Side chains at the interface of a nanobody and a response regulator

The target is a response regulator transcription factor from Lachnospiraceae, possibly just one domain of the protein, and the binder is a nanobody (VHH) of 125 residues. All structures and binding outcomes here are computed predictions, not laboratory measurements.

Target sequence: YEMCFLKKMGGDADGTIEIVMRSIKESGKVTETVLASFEIKNTEKSESALIFPKLEIHLKEQVVYLNGKPIPMSHNEFFTLLYLAQHPGWVFSKDQIYEAVYHRDGAGVVDNVVCCLIHGLRKKIETEPKRPQYIQTVRGAGYKFIIPEE

Starting nanobody: EVQLVESGGGLVEAGGSLRLSCVASGLDLDDYLMAWFRQVPGQEREFVSHILWIYGLTYYADSVKGRFTISRDNAKNAMYLQMNELKPDDTAVYYCAASRNLNVLRLLKGEGLFWGQGTQVTVSS

Computed backbone of the complex, before any changes:
């Protein structure tokens, strides 16, 4: 008797799928023949995390890890960090950050609110908040996220 | 199978408006970064705008900020680009793109993207 089945080989990051024909002889001897083989690379999987040196931002879980440890932060701090980290090196104004996080006009409180969000973030993720490695101030323009050197 | 189909391109006078559409099939867009790029023949593709689908976070190139608006419609699995105050410099083929990799640096290098066929936008002076 002969039957075909799919067999997955390899690790989680890289995998091989084989179409296998199994032959069972009258003697009870079992033989397997690979009819086709396909490689699946990890690049086809959804990546729901932004990974940086020592810092990970997990989108669906809404969790930030620093050196492998979860870092508690407010909802608005998380989305501020995510907004900046999506475009490393881009400068975003305080108005842009406020509108992205709160979905509304700040009506005269934007500077205070955004400065507090950045301050809170730096205290949580920067080794030296006054010498930040991730969240940089650009005087007169706003803030940017930098990918630090290892 | 992933398919991205753009529409809405055409000829328009300077100062006018166009709305581009991109309908996606074969994707759960909550897992994707969706983007618009444009290309003038003989030049590299230029980033225009992208949206992180699950949260609706939007980003724009400086050259289009304030004039273009990216948006989404979850019910139609569609992305839009509203282009206002069009200039001759906006003339290009506009491409819809999708990336499972949320690292924007790879997106800007064109790595790991699914692309539509493109739609021509021509802005006359």
């Amino acid at each position: 008797y002969e039957m075909c089945f799919l067999k997955k080989m390899g690790g989680d990051a890289d995998g091989t799928i084989e179409i296998v024909m199994r032959s069972i002889k009258e003697s009870g001897k079992v033989t397997e023949t690979v009819l086709a083989s396909f490689e699946i690379k990890n690049t086809e999987k959804s990546e729901s995390a932004l990974i940086f040196p020592k810092l990970e931002i997990h989108l669906k879980e809404q969790v930030v890890y620093l050196n492998g440890k979860p870092i508690p932060m407010s909802h608005n701090e998380f989305f501020t960090l995510l907004y900046l980290a999506q475009h490393p090196g881009w400068v975003f104004s305080k108005d842009q950050i406020y509108e992205a996080v709160y979905h509304r006009d700040g009506a005269g409180v934007v500077d205070n609110v955004v400065c507090c969000l950045i301050h809170g973030l730096r205290k949580k993720i920067e080794t030296e908040p006054k010498r930040p490695q991730y969240i940089q101030t650009v005087r007169g323009a706003g803030y940017k996220f930098i990918i630090p050197e290892e | 199978e992933v398919q991205l189909v753009e529409s809405g391109g055409g000829l328009v006078e300077a100062g006018g408006s166009l709305r581009l559409s991109c309908v996606a099939s074969g994707l759960d867009l909550d897992d994707y970064l969706m983007a618009w790029f444009r290309q003038v023949p003989g030049q590299e593709r230029e980033f225009v705008s992208h949206i992180l689908w699950i949260y609706g976070l939007t980003y724009y190139a400086d050259s289009v900020k304030g004039r273009f608006t990216i948006s989404r419609d979850n019910a139609k699995n569609a992305m839009y680009l509203q282009m206002n105050e069009l200039k001759p410099d906006d003339t290009a083929v506009y491409y819809c793109a999708a990336s499972r990799n949320l690292n924007v640096l790879r997106l800007l290098k064109g790595e790991g993207l699914f692309w539509g066929q493109g739609t021509q936008v021509t802005v006359s002076s």

Residues are numbered sequentially along each chain, without an antibody numbering scheme.

The starting design lies across a target helix and nearby loops. In CDR2, Tyr55 rests against target Leu59, Phe79 and Leu82, flanked by Leu52 on target Leu59 and Leu57 on target Leu82. Binder Tyr59 lies along target Tyr83, Gln86, His87 and Phe92, and binder His50 also meets His87. In CDR3, Arg100, Leu102 and Val104 reach the target around Glu44, Glu47 and Gln86, respectively. Asp31 of CDR1 pairs with target Lys60, and framework Phe47 touches target Trp90.

Each mutant makes one swap in the nanobody and is compared with the running best, initially this starting design.

1. Arg100Asn is predicted to bind far worse than the starting design. The CDR3 arginine lies against target Glu44, and with asparagine the nanobody has no reliable placement on the target. A long, positive side chain plausibly suits this acidic neighbourhood in a way that a short, neutral one cannot. Arg100 stays.

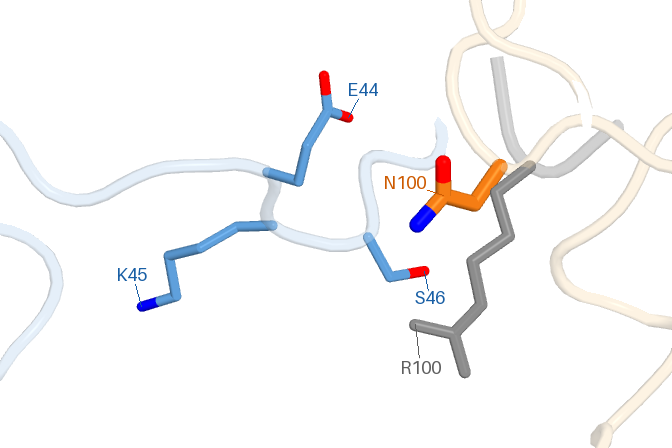
Arg100Asn near target Glu44, Lys45 and Ser46, with the old side chain gray, the new one orange and target residues blue. In every panel, a dashed line is a polar contact in that particular model; the description keeps to bonds found in a majority of the models.

2. Leu52Ala gives a large predicted loss. In CDR2, the leucine makes a hydrophobic contact with target Leu59, whereas the alanine mutant yields no trustworthy complex. A lone methyl group probably leaves empty the space that leucine fills, so the swap is dropped.

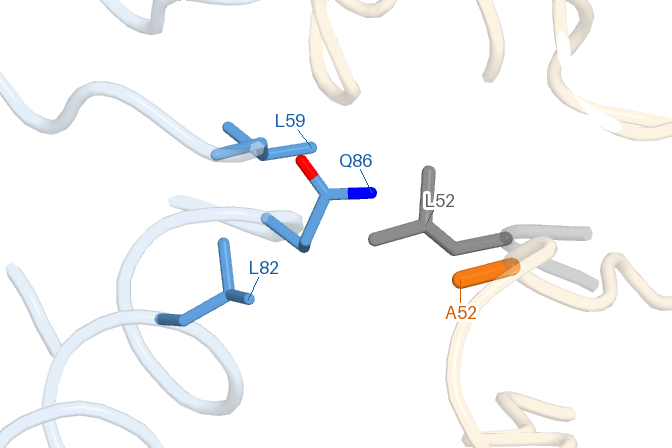
Leu52Ala laid onto the earlier design's pose, with target Leu59, Leu82 and Gln86.

3. With His50Asn, predicted affinity increases. The CDR2 histidine both presses against target His87 and hydrogen-bonds to it, while asparagine keeps only the hydrogen bond. The smaller amide may supply the polar partner with less crowding than a ring does. This mutant becomes the running best, and Asn50 is carried forward.

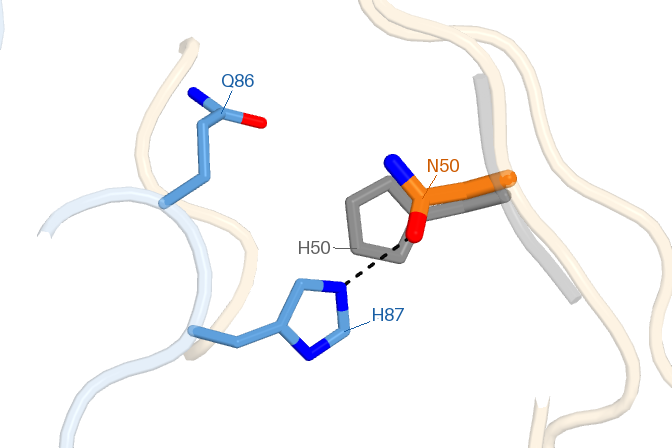
His50Asn beside target Gln86 and His87.

4. Leu52Arg ranks far lower than the new running best. In that design, binder Leu52 touches target Leu82 and Gln86 as well as Leu59. With arginine, no dependable binding arrangement emerges. The likely difficulty is fitting a longer, charged side chain between target leucines, which cannot compensate for its lost contact with water. Leucine is retained.

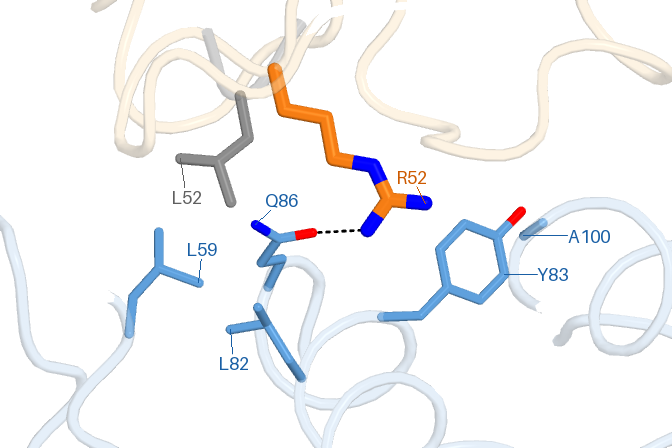
Leu52Arg among target Leu59, Leu82, Tyr83, Gln86 and Ala100.

5. Arg106Asn leaves predicted binding about the same. Neither side chain at this CDR3 position holds a lasting contact with the target. Nearby, binder Leu102 gains a contact with target Leu50, binder Asn103 meets target Pro88, and binder Val104 forms a backbone-to-backbone hydrogen bond with target Gln86. These additions bring no clear benefit, a reminder that extra contacts need not improve a design. The swap is not kept.

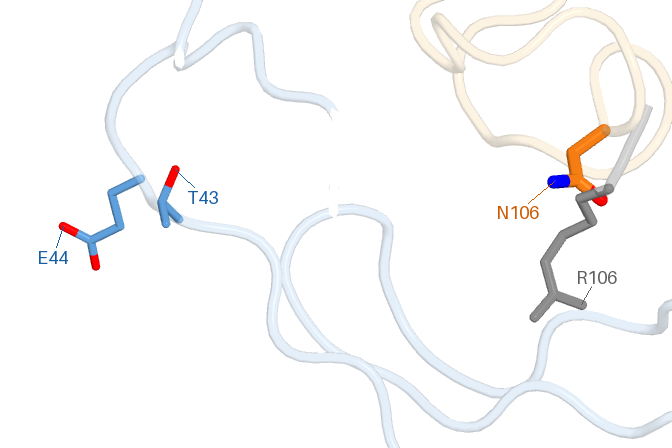
Arg106Asn with target Thr43 and Glu44.

6. For Asp31Asn, the result is a predicted loss. The CDR1 aspartate forms a salt bridge with target Lys60, which asparagine reduces to a hydrogen bond. Because the two side chains are nearly the same shape, the comparison points to the negative charge as the useful feature. Asp31 remains.

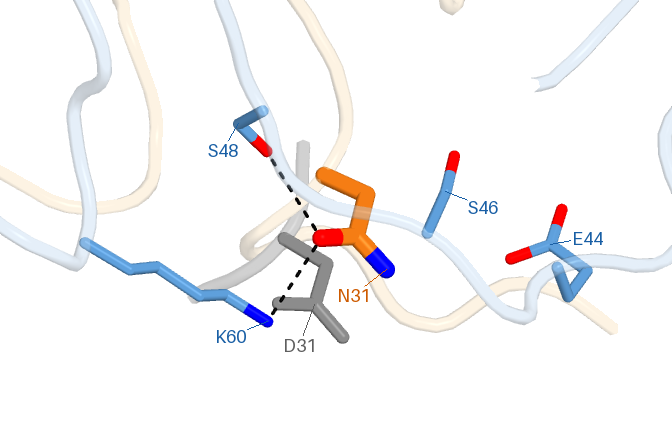
Asp31Asn with target Glu44, Ser46, Ser48 and Lys60.

7. Predicted affinity decreases sharply with Tyr59Ile. This CDR2 tyrosine hydrogen-bonds to the backbone of target Tyr83 and lies against Tyr83, Gln86, His87 and Phe92. Isoleucine touches the same residues without the hydrogen bond, and binder Leu57 picks up a contact with target Ala100. The swap changes shape, reach and polarity at once, so the loss may reflect tyrosine's overall fit to this aromatic-rich surface. It is discarded.

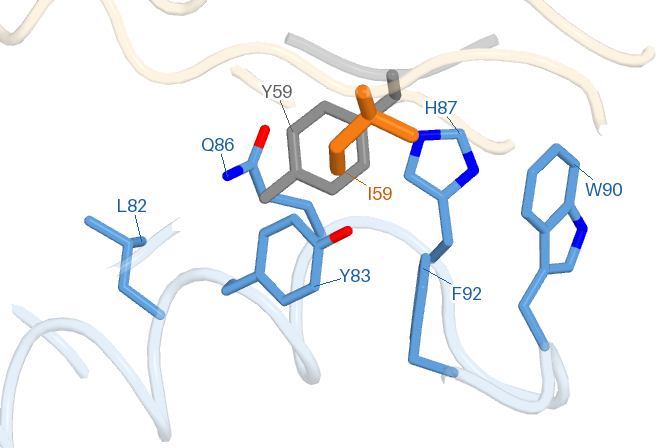
Tyr59Ile against target Leu82, Tyr83, Gln86, His87, Trp90 and Phe92.

8. Tyr55Ala is predicted to bind much worse. The CDR2 tyrosine nestles against target Leu59, Gln62, Phe79 and Leu82, and hydrogen-bonds to Gln62 and the backbone of Leu59. Alanine has neither ring nor hydroxyl, and the complex can no longer be placed with confidence. Tyrosine appears to serve as an anchor, joining hydrophobic burial to directional polar bonds, and it stays.

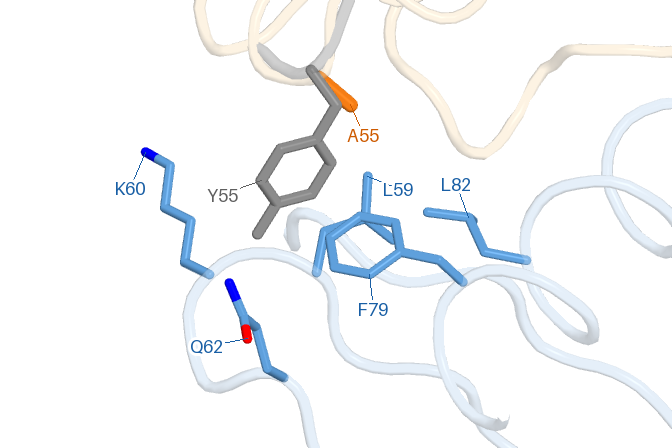
Tyr55Ala superposed on the earlier design's pose, with target Leu59, Lys60, Gln62, Phe79 and Leu82.

9. Tyr55Asp brings a steep predicted loss. The tyrosine's packing and hydrogen bonds again give way to an uncertain binding arrangement. Aspartate can accept hydrogen bonds, but it is short and would bring a charge toward target Phe79 and Leu82. Taken with alanine, it suggests that this position needs the ring's bulk and reach. The running best is unchanged.

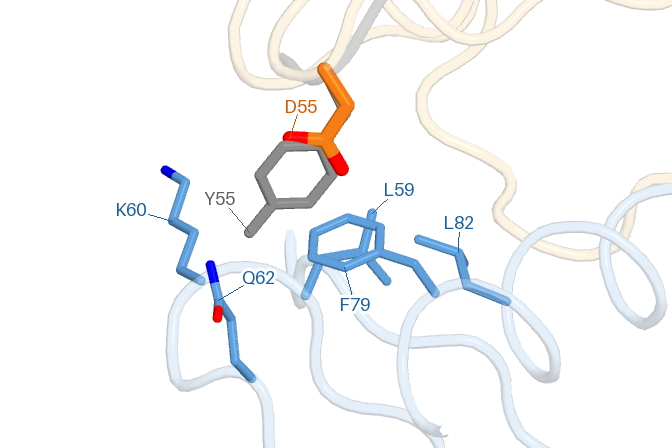
Tyr55Asp laid onto the earlier design's pose, with target Leu59, Lys60, Gln62, Phe79 and Leu82.

10. Thr58Ile ranks lower than the running best. Both threonine and isoleucine only graze target Tyr83, so the contacts do not explain the loss. Position 58 sits in CDR2 between the binder's interface residues Leu57 and Tyr59, and an effect on their presentation is possible but unproven. Threonine is kept.

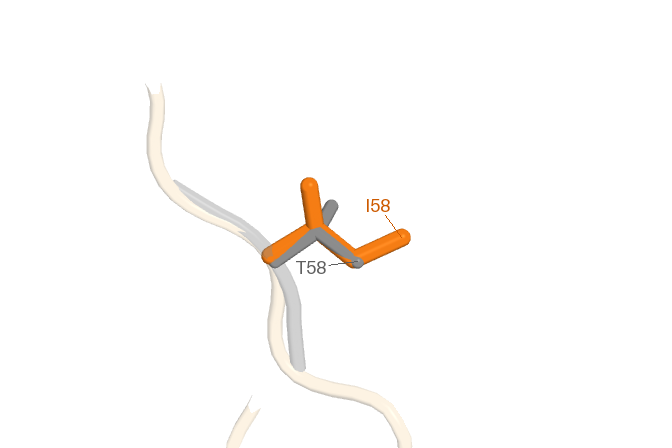
Thr58Ile, with no target residue close enough to be drawn.

11. With Leu113Pro, predicted affinity falls a long way. This CDR3 leucine has no persistent target contact, yet the proline mutant lacks a credible binding position. Proline restricts backbone angles and removes a backbone hydrogen-bond donor, so it may disturb the loop that carries the binder's contacting residues. The swap is set aside.

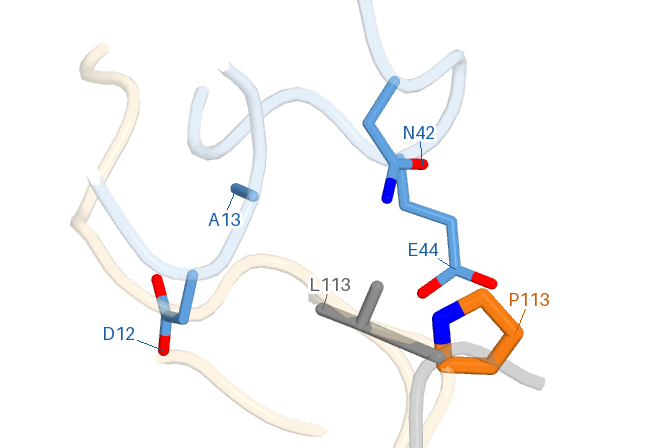
Leu113Pro superposed on the earlier design's pose, with target Asp12, Ala13, Asn42 and Glu44.

12. Tyr59His is predicted to bind far worse. Histidine preserves the hydrogen bond to the backbone of target Tyr83 and the contacts with Tyr83, Gln86, His87 and Phe92, but the nanobody shifts on the target. Perhaps the shorter side chain can make these contacts only from a less favorable position. Read alongside isoleucine, this suggests that tyrosine's size and geometry matter beyond the hydrogen bond alone. Binder Tyr59 stays.

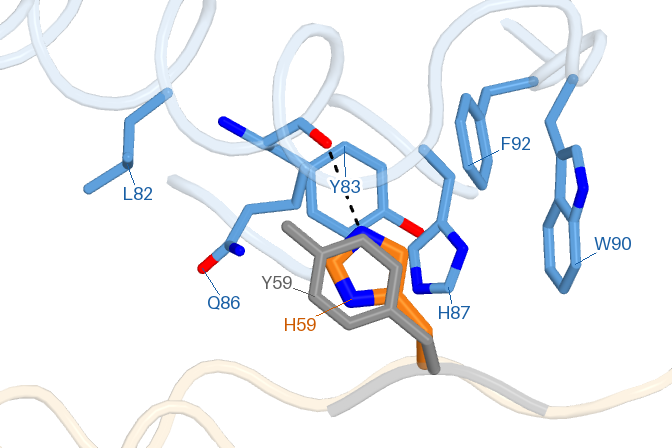
Tyr59His against target Leu82, Tyr83, Gln86, His87, Trp90 and Phe92.

13. Phe114Leu makes little difference to predicted affinity. At this position near the end of CDR3, neither residue engages the target consistently. Leucine preserves the hydrophobic character, which may be enough for any role within the nanobody. With no gain, Phe114 remains.

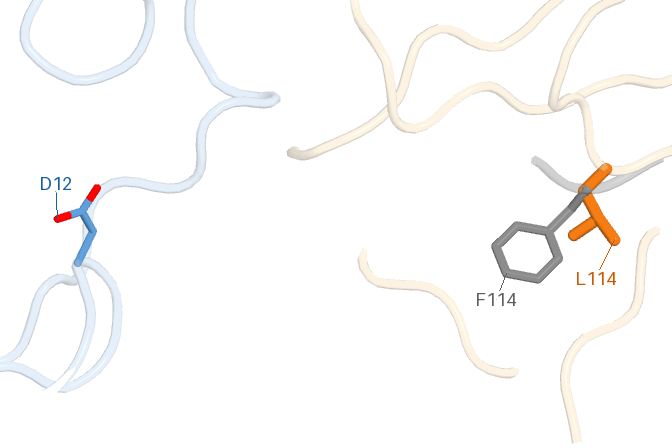
Phe114Leu with target Asp12.

14. Leu27Arg ranks about level with the running best. This CDR1 position has no stable target contact before or after the swap. The target carries acidic residues in the vicinity, but adding a positive charge without a definite partner seems to achieve little. The mutant is not carried forward.

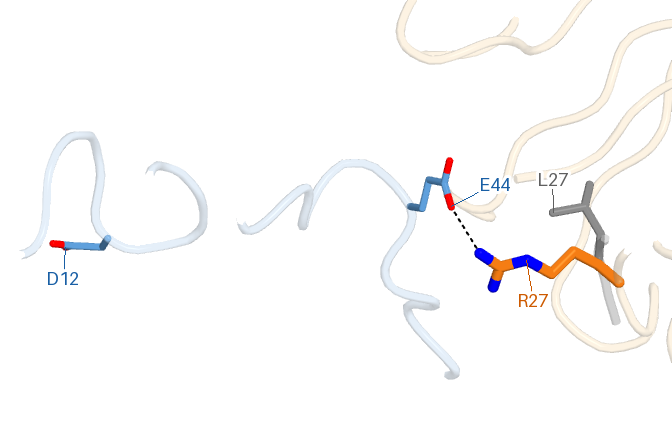
Leu27Arg with target Asp12 and Glu44.

15. For Gly112Ser, predicted binding is essentially unchanged. Neither glycine nor serine maintains contact with the target, and CDR3 apparently accommodates a small side chain here. That tolerance contrasts with the proline next door at position 113, though it offers no improvement. Glycine stays.

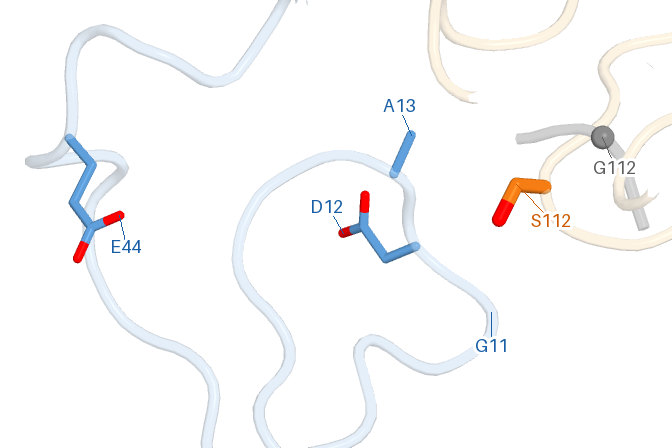
Gly112Ser with target Gly11, Asp12, Ala13 and Glu44.

16. Leu52Trp produces a large predicted loss. Where leucine fits against target Leu59, Leu82 and Gln86, tryptophan leaves the nanobody without a convincing placement. Its broad, rigid rings are probably too big for the space. Smaller, charged and bulkier replacements all rank far lower, which suggests a requirement for both hydrophobicity and the right size. Leu52 is retained.

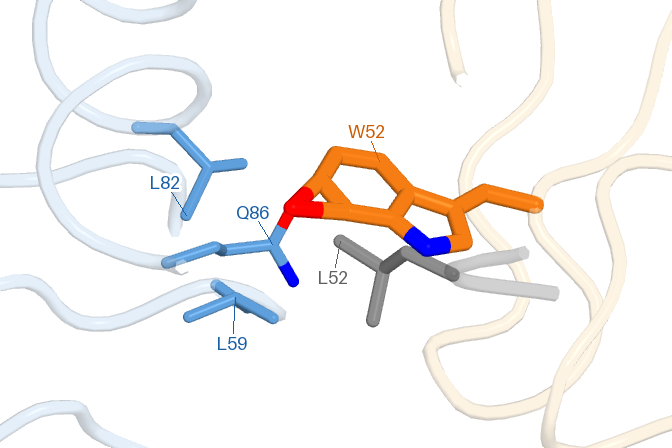
Leu52Trp beside target Leu59, Leu82 and Gln86.

17. Leu33Thr gives a predicted gain. The CDR1 leucine only brushes target Gln86, whereas threonine hydrogen-bonds to it. Meanwhile, binder Asn101 gains a contact with target Leu59, and binder Leu102 loses its contacts with target Ser48 and Leu59. A small hydroxyl-bearing side chain plausibly suits the glutamine's amide better, although the CDR3 adjustment may contribute too. The swap is kept, and this mutant becomes the running best.

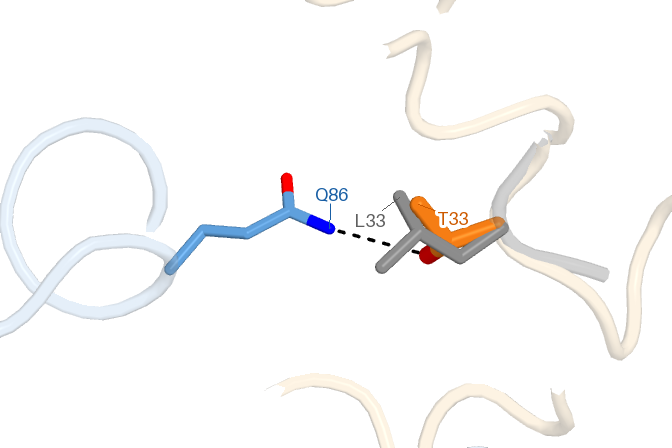
Leu33Thr beside target Gln86.

The best design overall is Leu33Thr/His50Asn. It is predicted to bind far better than the starting nanobody, and its interface is modelled with confidence.

Final nanobody: EVQLVESGGGLVEAGGSLRLSCVASGLDLDDYTMAWFRQVPGQEREFVSNILWIYGLTYYADSVKGRFTISRDNAKNAMYLQMNELKPDDTAVYYCAASRNLNVLRLLKGEGLFWGQGTQVTVSS

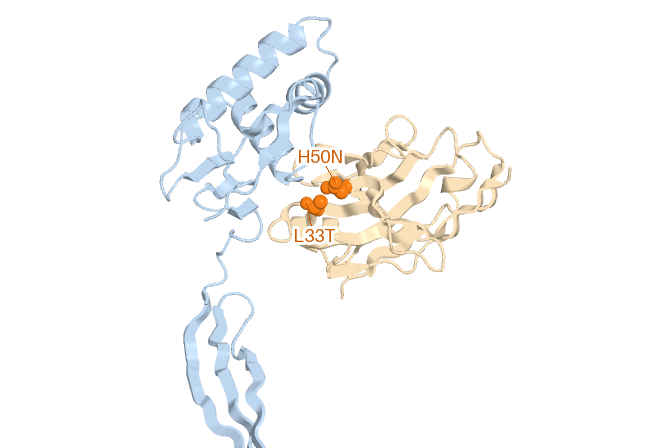
The whole final complex, with the target pale blue, the binder pale orange and the side chains that differ from the start as orange spheres.

For this target, the predictions favor an interface built around CDR2. Binder position 55 wants tyrosine, its ring against target Leu59, Phe79 and Leu82 and its hydrogen bonds directed to Gln62 and the Leu59 backbone. Binder position 59 also wants tyrosine, lying along target Tyr83, Gln86, His87 and Phe92. Binder position 52 needs a medium-sized hydrophobic side chain, and leucine is the best of those tried.

Around that core, the predictions favor compact polar partners and matched charges. Binder Thr33 hydrogen-bonds to target Gln86, and binder Asn50 to target His87. Binder Asp31 answers target Lys60, while binder Arg100 faces an acidic loop and forms a salt bridge with target Glu47 in the final model. The binder's Phe47, Leu57, Leu102 and Val104 add packing, though no swap tests them.

The predictions argue against shrinking either tyrosine, putting a tiny, charged or oversized residue at binder position 52, or replacing Asp31 or Arg100 with neutral asparagine. They also disfavor isoleucine at binder position 58 and proline at 113, despite little or no direct target contact there. Binder positions 27, 106, 112 and 114 tolerate the swaps tried, but offer no predicted gain from them.